Student: What chemical problem does this site on a putative restriction endonuclease domain-containing protein from Streptomyces pose?

The target's sequence: MTSAPDYSQGINAERALKFAVQRIRGDRVQIIEGIIEPVSPTWDHERAAKLVRRQIENRVDELGCVEGSGNLDLPGSSNWYIPDIAVVPEELAKGGSALLPDQTLLIVEVTPESNAETDRIVKRRRYAEYGAPLYLLVDRIDHCVTLFSEPGKLGYTRVDGPYPFGTAVRLPVPFELDIDTSGLA

The starting minibinder, 66 residues long: MTEEELEEIYADAAREFFERVKRRRERYRRRGHRYGFRHFPFRIDVSDLWAFILEYARRELRRRRR

Folding the sequences together gives this model.
């Protein structure tokens, strides 16, 4: 079932591999269910991410947090993600180490143009498994936005949406703000 | 050999692996895959990379007397 390295042997192949992959110069890479994929977003993808980021940034500052596309480690699995936006406490963002999904307040993923299954299913399940409280999926293929919350081992237990672009989506506590989706393409 | 030194050898191995991948992609493009005509999906399984890292590290450690 799993492609994850065996941690019972005292040699941490997962850690060594994740360390090695992050030392590659040039493209940043993710590890998604054992497959290493470079991160190479298009300008349309970047613009969609910016539209979300600009709406939350003031509130993020008020919460003593930062937002960015830093590395998230999913220990005990062959997964290492680079979300389009993750909101984390500023104190945890000091230094160069990857953070864990349950250390985020919000994760936002914008689907790529060609394969949404990763964001729609794989990352959603893994983020919930690792306790990320809020996952906002901006689906540019289906032109909708969905907020997943209340993470559990088998997935998120609350779903708000999917809402078509043009319908605002509410981020709950601690954000307590509406994301305007009318500008998303 | 320190853990840090071993980790740097692994990082060197990973960089070499990806350079070989880049060269393979470039050769693929030159052999008739015209601009914008065809996409070659690049998928690397962690087990393949790990196998390469271990072999590279084995050779490097032999060269350094462990």
């Amino acid at each position: 079932m799993t492609s994850a390295p065996d941690y019972s042997q005292g040699i941490n192949a997962e850690r060594a591999l994740k360390f090695a992959v992050q030392r590659i110069r040039g493209d940043r890479v993710q590890i998604i269910e054992g497959i290493i994929e470079p991160v190479s977003p298009t300008w349309d993808h970047e613009r969609a991410a910016k539209l979300v980021r600009r709406q939350i940034e003031n509130r993020v500052d008020e919460l003593g947090c930062v937002e960015g596309s830093g590395n998230l480690d999913l220990p005990g699995s062959s997964n290492w993600y680079i979300p389009d936006i993750a909101v984390v406490p500023e104190e945890l963002a000091k230094g160069g180490s990857a953070l864990l999904p349950d250390q985020t307040l919000l994760i936002v993923e914008v689907t790529p143009e060609s394969n949404a299954e990763t964001d729609r299913i794989v990352k959603r399940r893994r983020y919930a498994e690792y306790g990320a409280p809020l996952y906002l999926l901006v689906d540019r293929i289906d032109h909708c936005v969905t907020l997943f919350s209340e993470p559990g081992k088998l997935g998120y237990t609350r779903v708000d949406g999917p809402y078509p672009f043009g319908t605002a989506v509410r981020l709950p506590v601690p954000f307590e703000l509406d994301i305007d989706t009318s500008g998303l393409a | 050999m320190t853990e840090e030194e071993l980790e740097e050898i692994y990082a060197d191995a990973a960089r070499e692996f990806f350079e070989r991948v880049k060269r393979r992609r470039e050769r693929y493009r030159r052999r008739g895959h015209r601009y914008g005509f065809r996409h070659f999906p690049f998928r690397i399984d962690v087990s393949d990379l790990w196998a390469f890292i271990l072999e590279y590290a084995r050779r490097e450690l032999r060269r350094r007397r462990r």

Tutor: A binder must cover a greasy helix face and an exposed strand edge while accommodating the charged side chains around them. The binding judgments here come from scoring predicted structures, so structures and outcomes alike are computed, not measured.

Student: With tryptophan in place of the binder's Ile53, does predicted binding match, exceed or fall short of the start?

Tutor: It falls short. Ile53, in the second helix, only grazes the target's Leu17 and Ala20, and with tryptophan no reliable pose emerges. The rigid indole may be too bulky here. The start remains the running best.

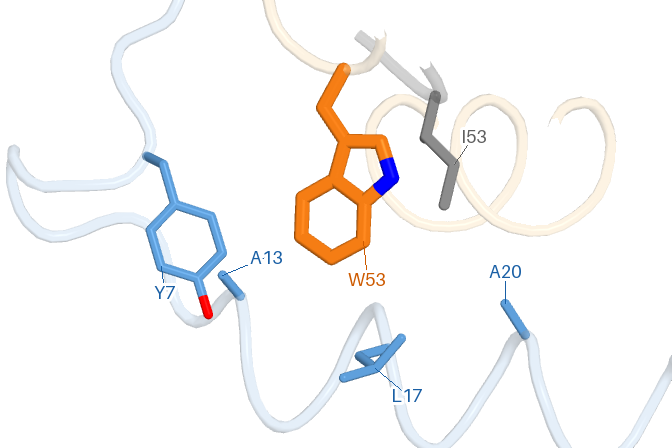
Tryptophan in place of Ile53 near target Tyr7, Ala13, Leu17 and Ala20, with the old side chain gray, the new one orange and target residues blue. Each close-up shows one of several predicted models, with close polar atoms joined by dashes; the text goes by what most predictions agree on, which may be fewer bonds.

Student: Is binding gained or reduced with methionine in place of Phe18, phenylalanine in place of Val46 and valine in place of Ile53?

Tutor: Reduced, in the prediction, so all are dropped. Phe18 rests on the target's Ile24 and Ile36, while Val46 nestles against Leu17, Gly34 and Ile36 and forms a backbone hydrogen bond with Gly34. This candidate has no dependable pose. A ring at 46 might crowd the strand, but no mutation can be blamed individually.

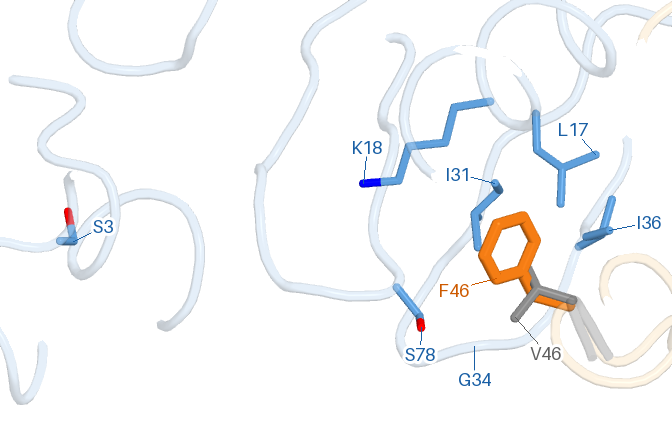
Phenylalanine in place of Val46 among target Leu17, Ile31, Gly34 and Ile36.

Student: With methionine in place of Leu49, does binding go down?

Tutor: No, it is predicted to rise, making this the running best. Both side chains reach from the second helix to the target's Leu17 and Ile36, but flexible methionine may fit more comfortably. The binder's Phe18 also trades the target's Ile36 for Asp27 and Pro38, and its Val46 picks up Ile31.

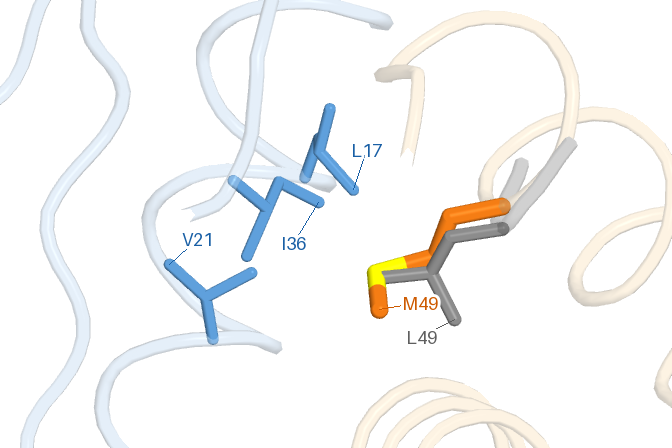
Methionine in place of Leu49 beside target Leu17, Val21 and Ile36.

Student: Would leucine in place of Glu7 make the binder better?

Tutor: Probably, yes; it is predicted better and carries forward. In the running best, this first-helix glutamate just leans on the target's Phe19. Leucine also covers Ile11 and Ala16, a greasy patch that plausibly prefers hydrocarbon to a carboxylate. The binder's Glu3 and Leu6 now reach Ile11 too, and Glu3 forms a salt bridge with the target's Arg15.

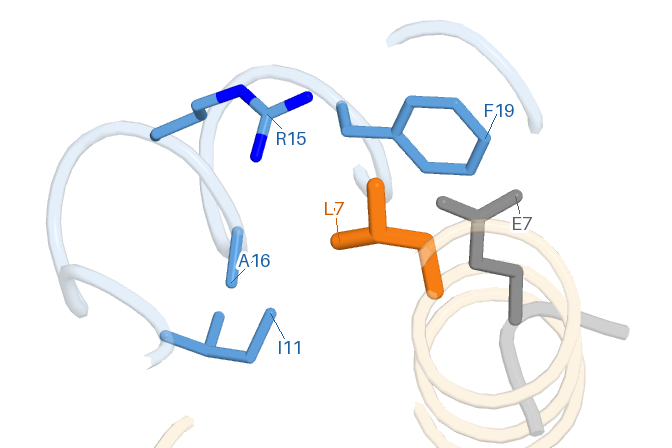
Leucine in place of Glu7 near target Ile11, Arg15, Ala16 and Phe19.

Student: Is the candidate with lysine in place of the binder's Arg15, methionine in place of Arg65 and valine in place of Arg66 predicted to be better?

Tutor: No, far worse, and it is discarded. The binder's Arg15 lies against the target's Arg23 and Arg25 and hydrogen-bonds to the Arg23 backbone; lysine keeps no lasting contact. Positions 65 and 66 hardly meet the target before or after. That makes the lost grip at 15 the likeliest cause, though it isn't isolated.

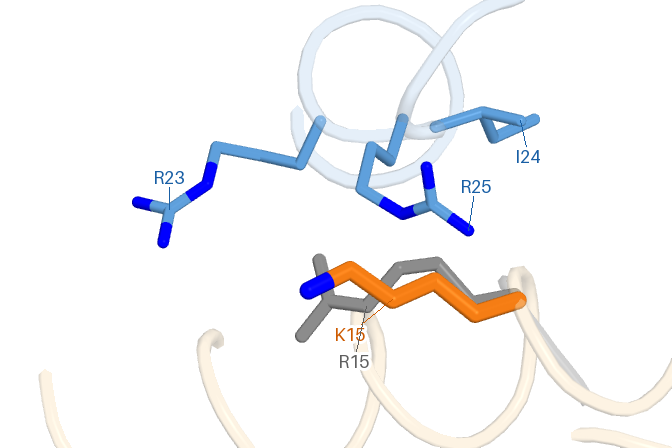
Lysine in place of binder Arg15 near target Arg23, Ile24 and Arg25.

Student: With aspartate in place of Glu3 and tyrosine in place of Phe18, does predicted binding match, exceed or fall short of the running best?

Tutor: It exceeds it, and both mutations stay. Asp3 preserves the contact with the target's Ile11 and the salt bridge to its Arg15. Tyr18 still rests on the target's Ile24, Asp27 and Val29, leaves Pro38, and adds a hydrogen bond to Asp27. A hydroxyl-tipped ring suits a greasy patch with an acidic rim, although Asp3 may share the credit.

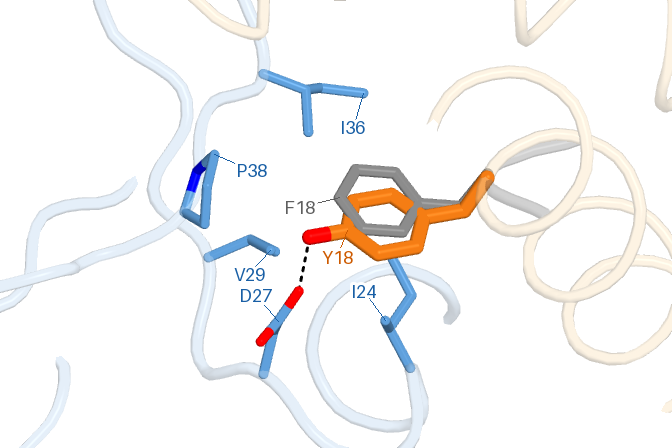
Tyrosine in place of Phe18 near target Ile24, Asp27, Val29, Ile36 and Pro38.

Student: Is binding gained or reduced with glutamine in place of the binder's Arg15?

Tutor: Neither; the prediction is about level, so arginine stays. Glutamine lies against the target's Ile24 and Arg25, moves the backbone hydrogen bond from Arg23 to Arg25, and removes a positive charge beside Arg25. Since lysine kept the charge but lost contact, holding this loop seems more important than being positive.

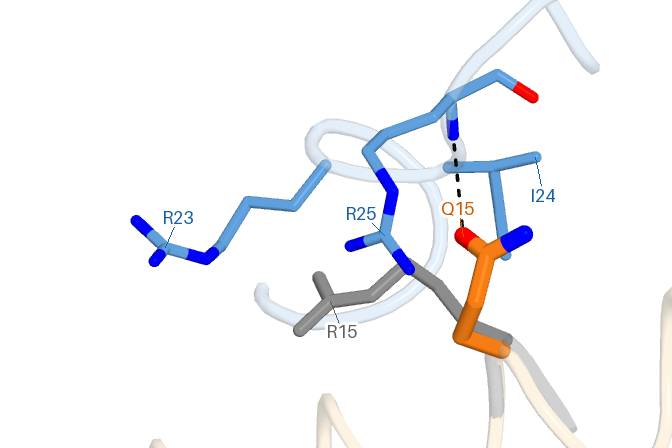
Glutamine in place of binder Arg15 near target Arg23, Ile24 and Arg25.

Student: With glutamine in place of Glu8, does binding go down?

Tutor: No, it is expected to stay level, and Glu8 remains. The glutamate touches the target's Phe19, which glutamine only brushes. Neither that contact nor the charge appears decisive.

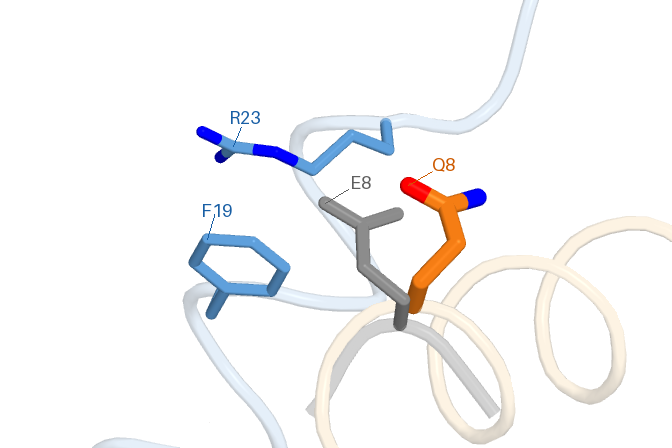
Glutamine in place of Glu8 near target Phe19 and Arg23.

Student: Would alanine in place of Leu6, with isoleucine in place of Leu54, make the binder better?

Tutor: Probably not; predicted binding looks unchanged, so neither is kept. The shorter Ala6 nearly lets go of the target's Ile11, while Ile54 meets the target's Pro5, where leucine had no stable partner. The effects may cancel, or both may be small.

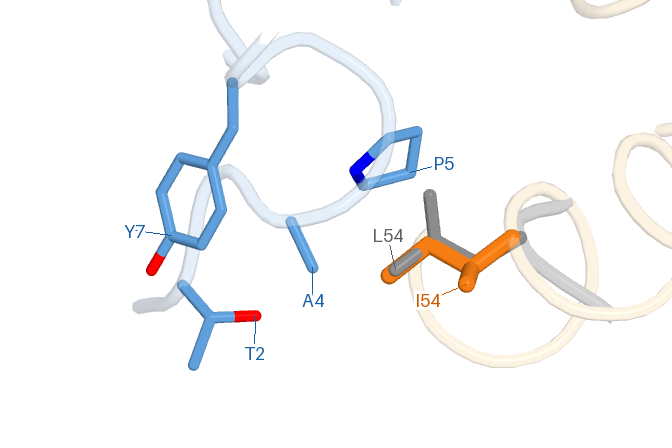
Isoleucine in place of Leu54 near target Thr2, Ala4, Pro5 and Tyr7.

Student: Is the candidate with glutamate in place of Arg43 predicted to be the better binder?

Tutor: No, it is comparable, and Arg43 stays. Either loop residue lies against the target's Ile35, though glutamate brings a like charge near Glu37. The contact probably relies on the side chain's hydrocarbon stem more than its charged tip.

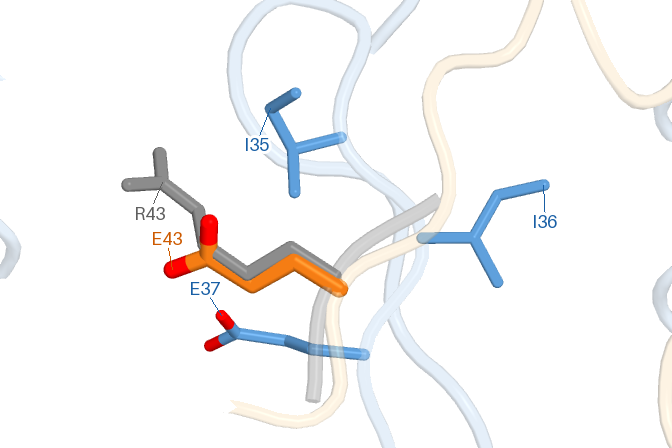
Glutamate in place of Arg43 beside target Ile35, Ile36 and Glu37.

Student: With phenylalanine in place of Met1, does predicted binding match, exceed or fall short of the running best?

Tutor: It roughly matches it, and Met1 remains. Neither residue at the binder's tip holds on to the target, so the ring has nothing to cover.

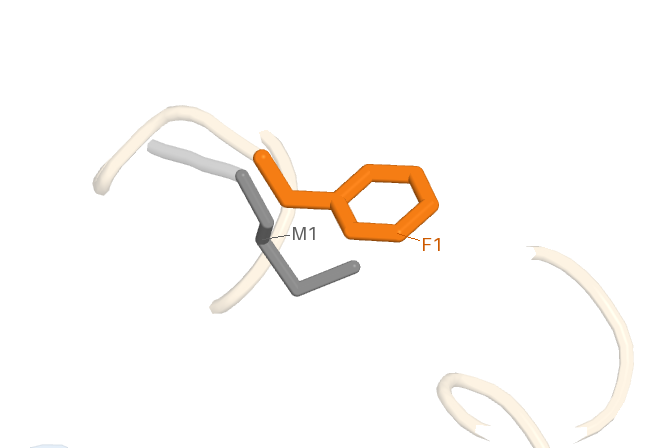
Phenylalanine in place of Met1, with no target residue close enough to draw.

Student: Is binding gained or reduced with methionine in place of Leu54?

Tutor: Neither, by the prediction, so Leu54 stays. Both side chains lack a persistent target contact, suggesting that this second-helix position is peripheral.

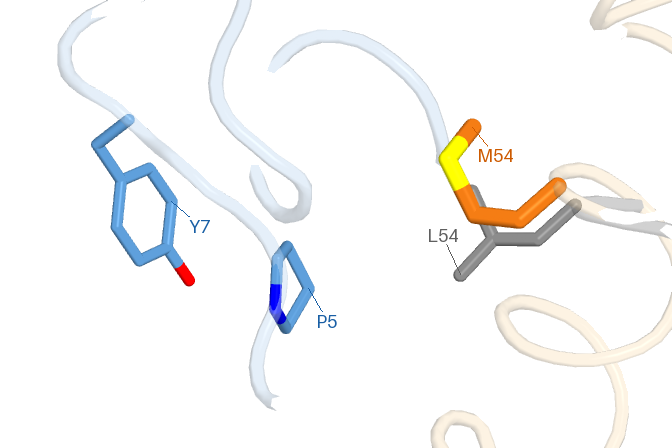
Methionine in place of Leu54 near target Pro5 and Tyr7.

Student: With tyrosine in place of Leu7 and isoleucine in place of Ala11, does binding go down?

Tutor: Yes, it is predicted to fall sharply, and the pair is dropped. The new tyrosine keeps the target's Phe19 but abandons Ile11 and Ala16 for Pro5 and the target's own Tyr7. The binder's Ala11 touches Phe19, Ala20 and Arg23, whereas isoleucine here keeps only Ala20. The added bulk may unseat the first helix.

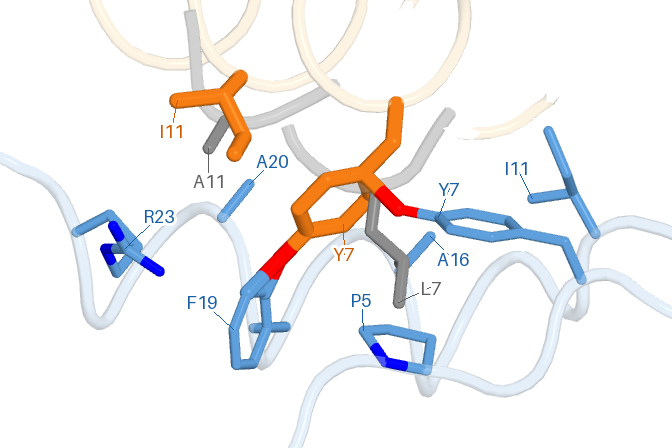
Tyrosine in place of Leu7 and isoleucine in place of Ala11, near target Pro5, Tyr7, Ile11, Ala16, Phe19, Ala20 and Arg23.

Student: Would isoleucine in place of Ala11 alone make the binder better?

Tutor: Probably not; the prediction is about the same, and Ala11 stays. Isoleucine now keeps alanine's contacts with the target's Phe19, Ala20 and Arg23. The previous loss therefore points to tyrosine at 7, alone or crowded by the isoleucine.

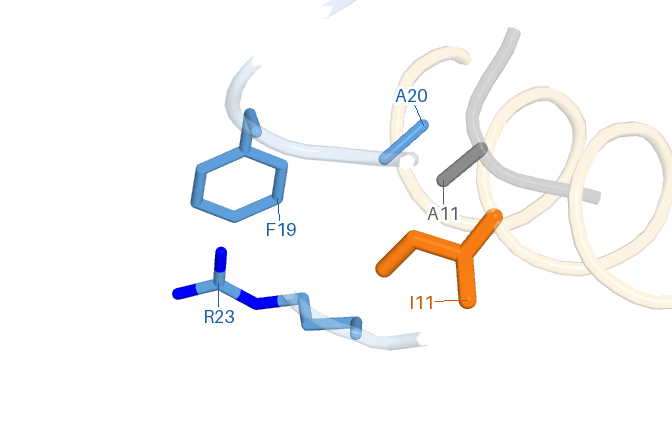
Isoleucine in place of Ala11 beside target Phe19, Ala20 and Arg23.

Student: Is the candidate with glutamine in place of the binder's Arg15, proline in place of Asp45 and methionine in place of Ile53 predicted to be better?

Tutor: Yes, and all three are kept. Gln15 again hydrogen-bonds to the backbone of the target's Arg25. Pro45 touches the target's Ile35 as aspartate did, and may stiffen the binder's loop. Met53 settles on the target's Ala16 and Leu17, where isoleucine only skimmed Leu17, although the binder's Trp50 loses Leu17. Glutamine alone was neutral, so the gain probably involves proline, methionine or the combination.

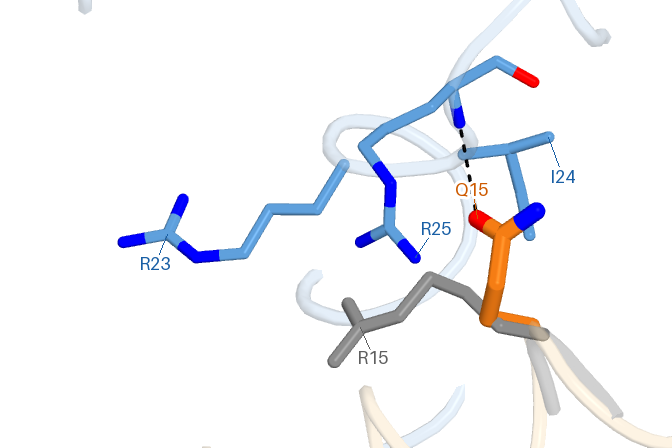
Glutamine in place of binder Arg15 beside target Arg23, Ile24 and Arg25.

Student: Which design is best overall?

Tutor: That last candidate, predicted to bind far better than the start, with a confidently modelled interface.

Its sequence: MTDEELLEIYADAAQEFYERVKRRRERYRRRGHRYGFRHFPFRIPVSDMWAFMLEYARRELRRRRR

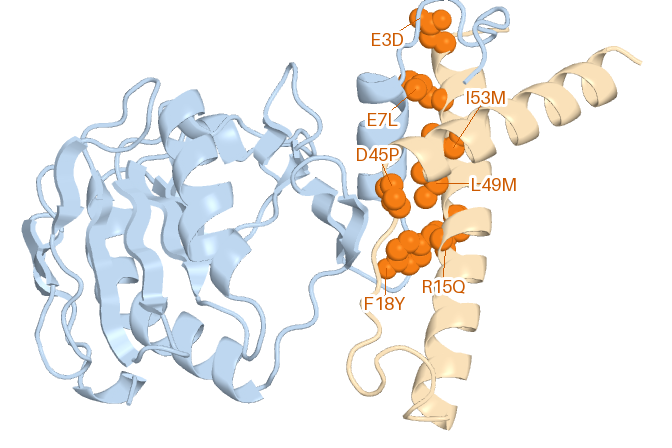
The final complex, with the target pale blue, the binder pale orange and side chains that differ from the start as orange spheres.

Student: So what does this target want from a binder?

Tutor: The predictions favor nonpolar side chains over the target's helix: leucine at binder position 7 against Ile11, Ala16 and Phe19, and flexible methionine at 49, and perhaps 53, against Leu17, with Trp50 alongside. At the strand edge, the binder's Ile44 and Val46 make backbone hydrogen bonds to the target's Ile36 and Gly34.

Around the rim, the favored design has an acid at 3 for the target's Arg15, tyrosine at 18 for Asp27, and a side chain at 15 that hydrogen-bonds to the backbone around Arg23 and Arg25. Binder positions 1, 8, 43 and 54 seem tolerant.

The predictions argue against tryptophan at 53 and, less certainly because they came with other mutations, against aromatic rings at 7 or 46 and lysine at 15.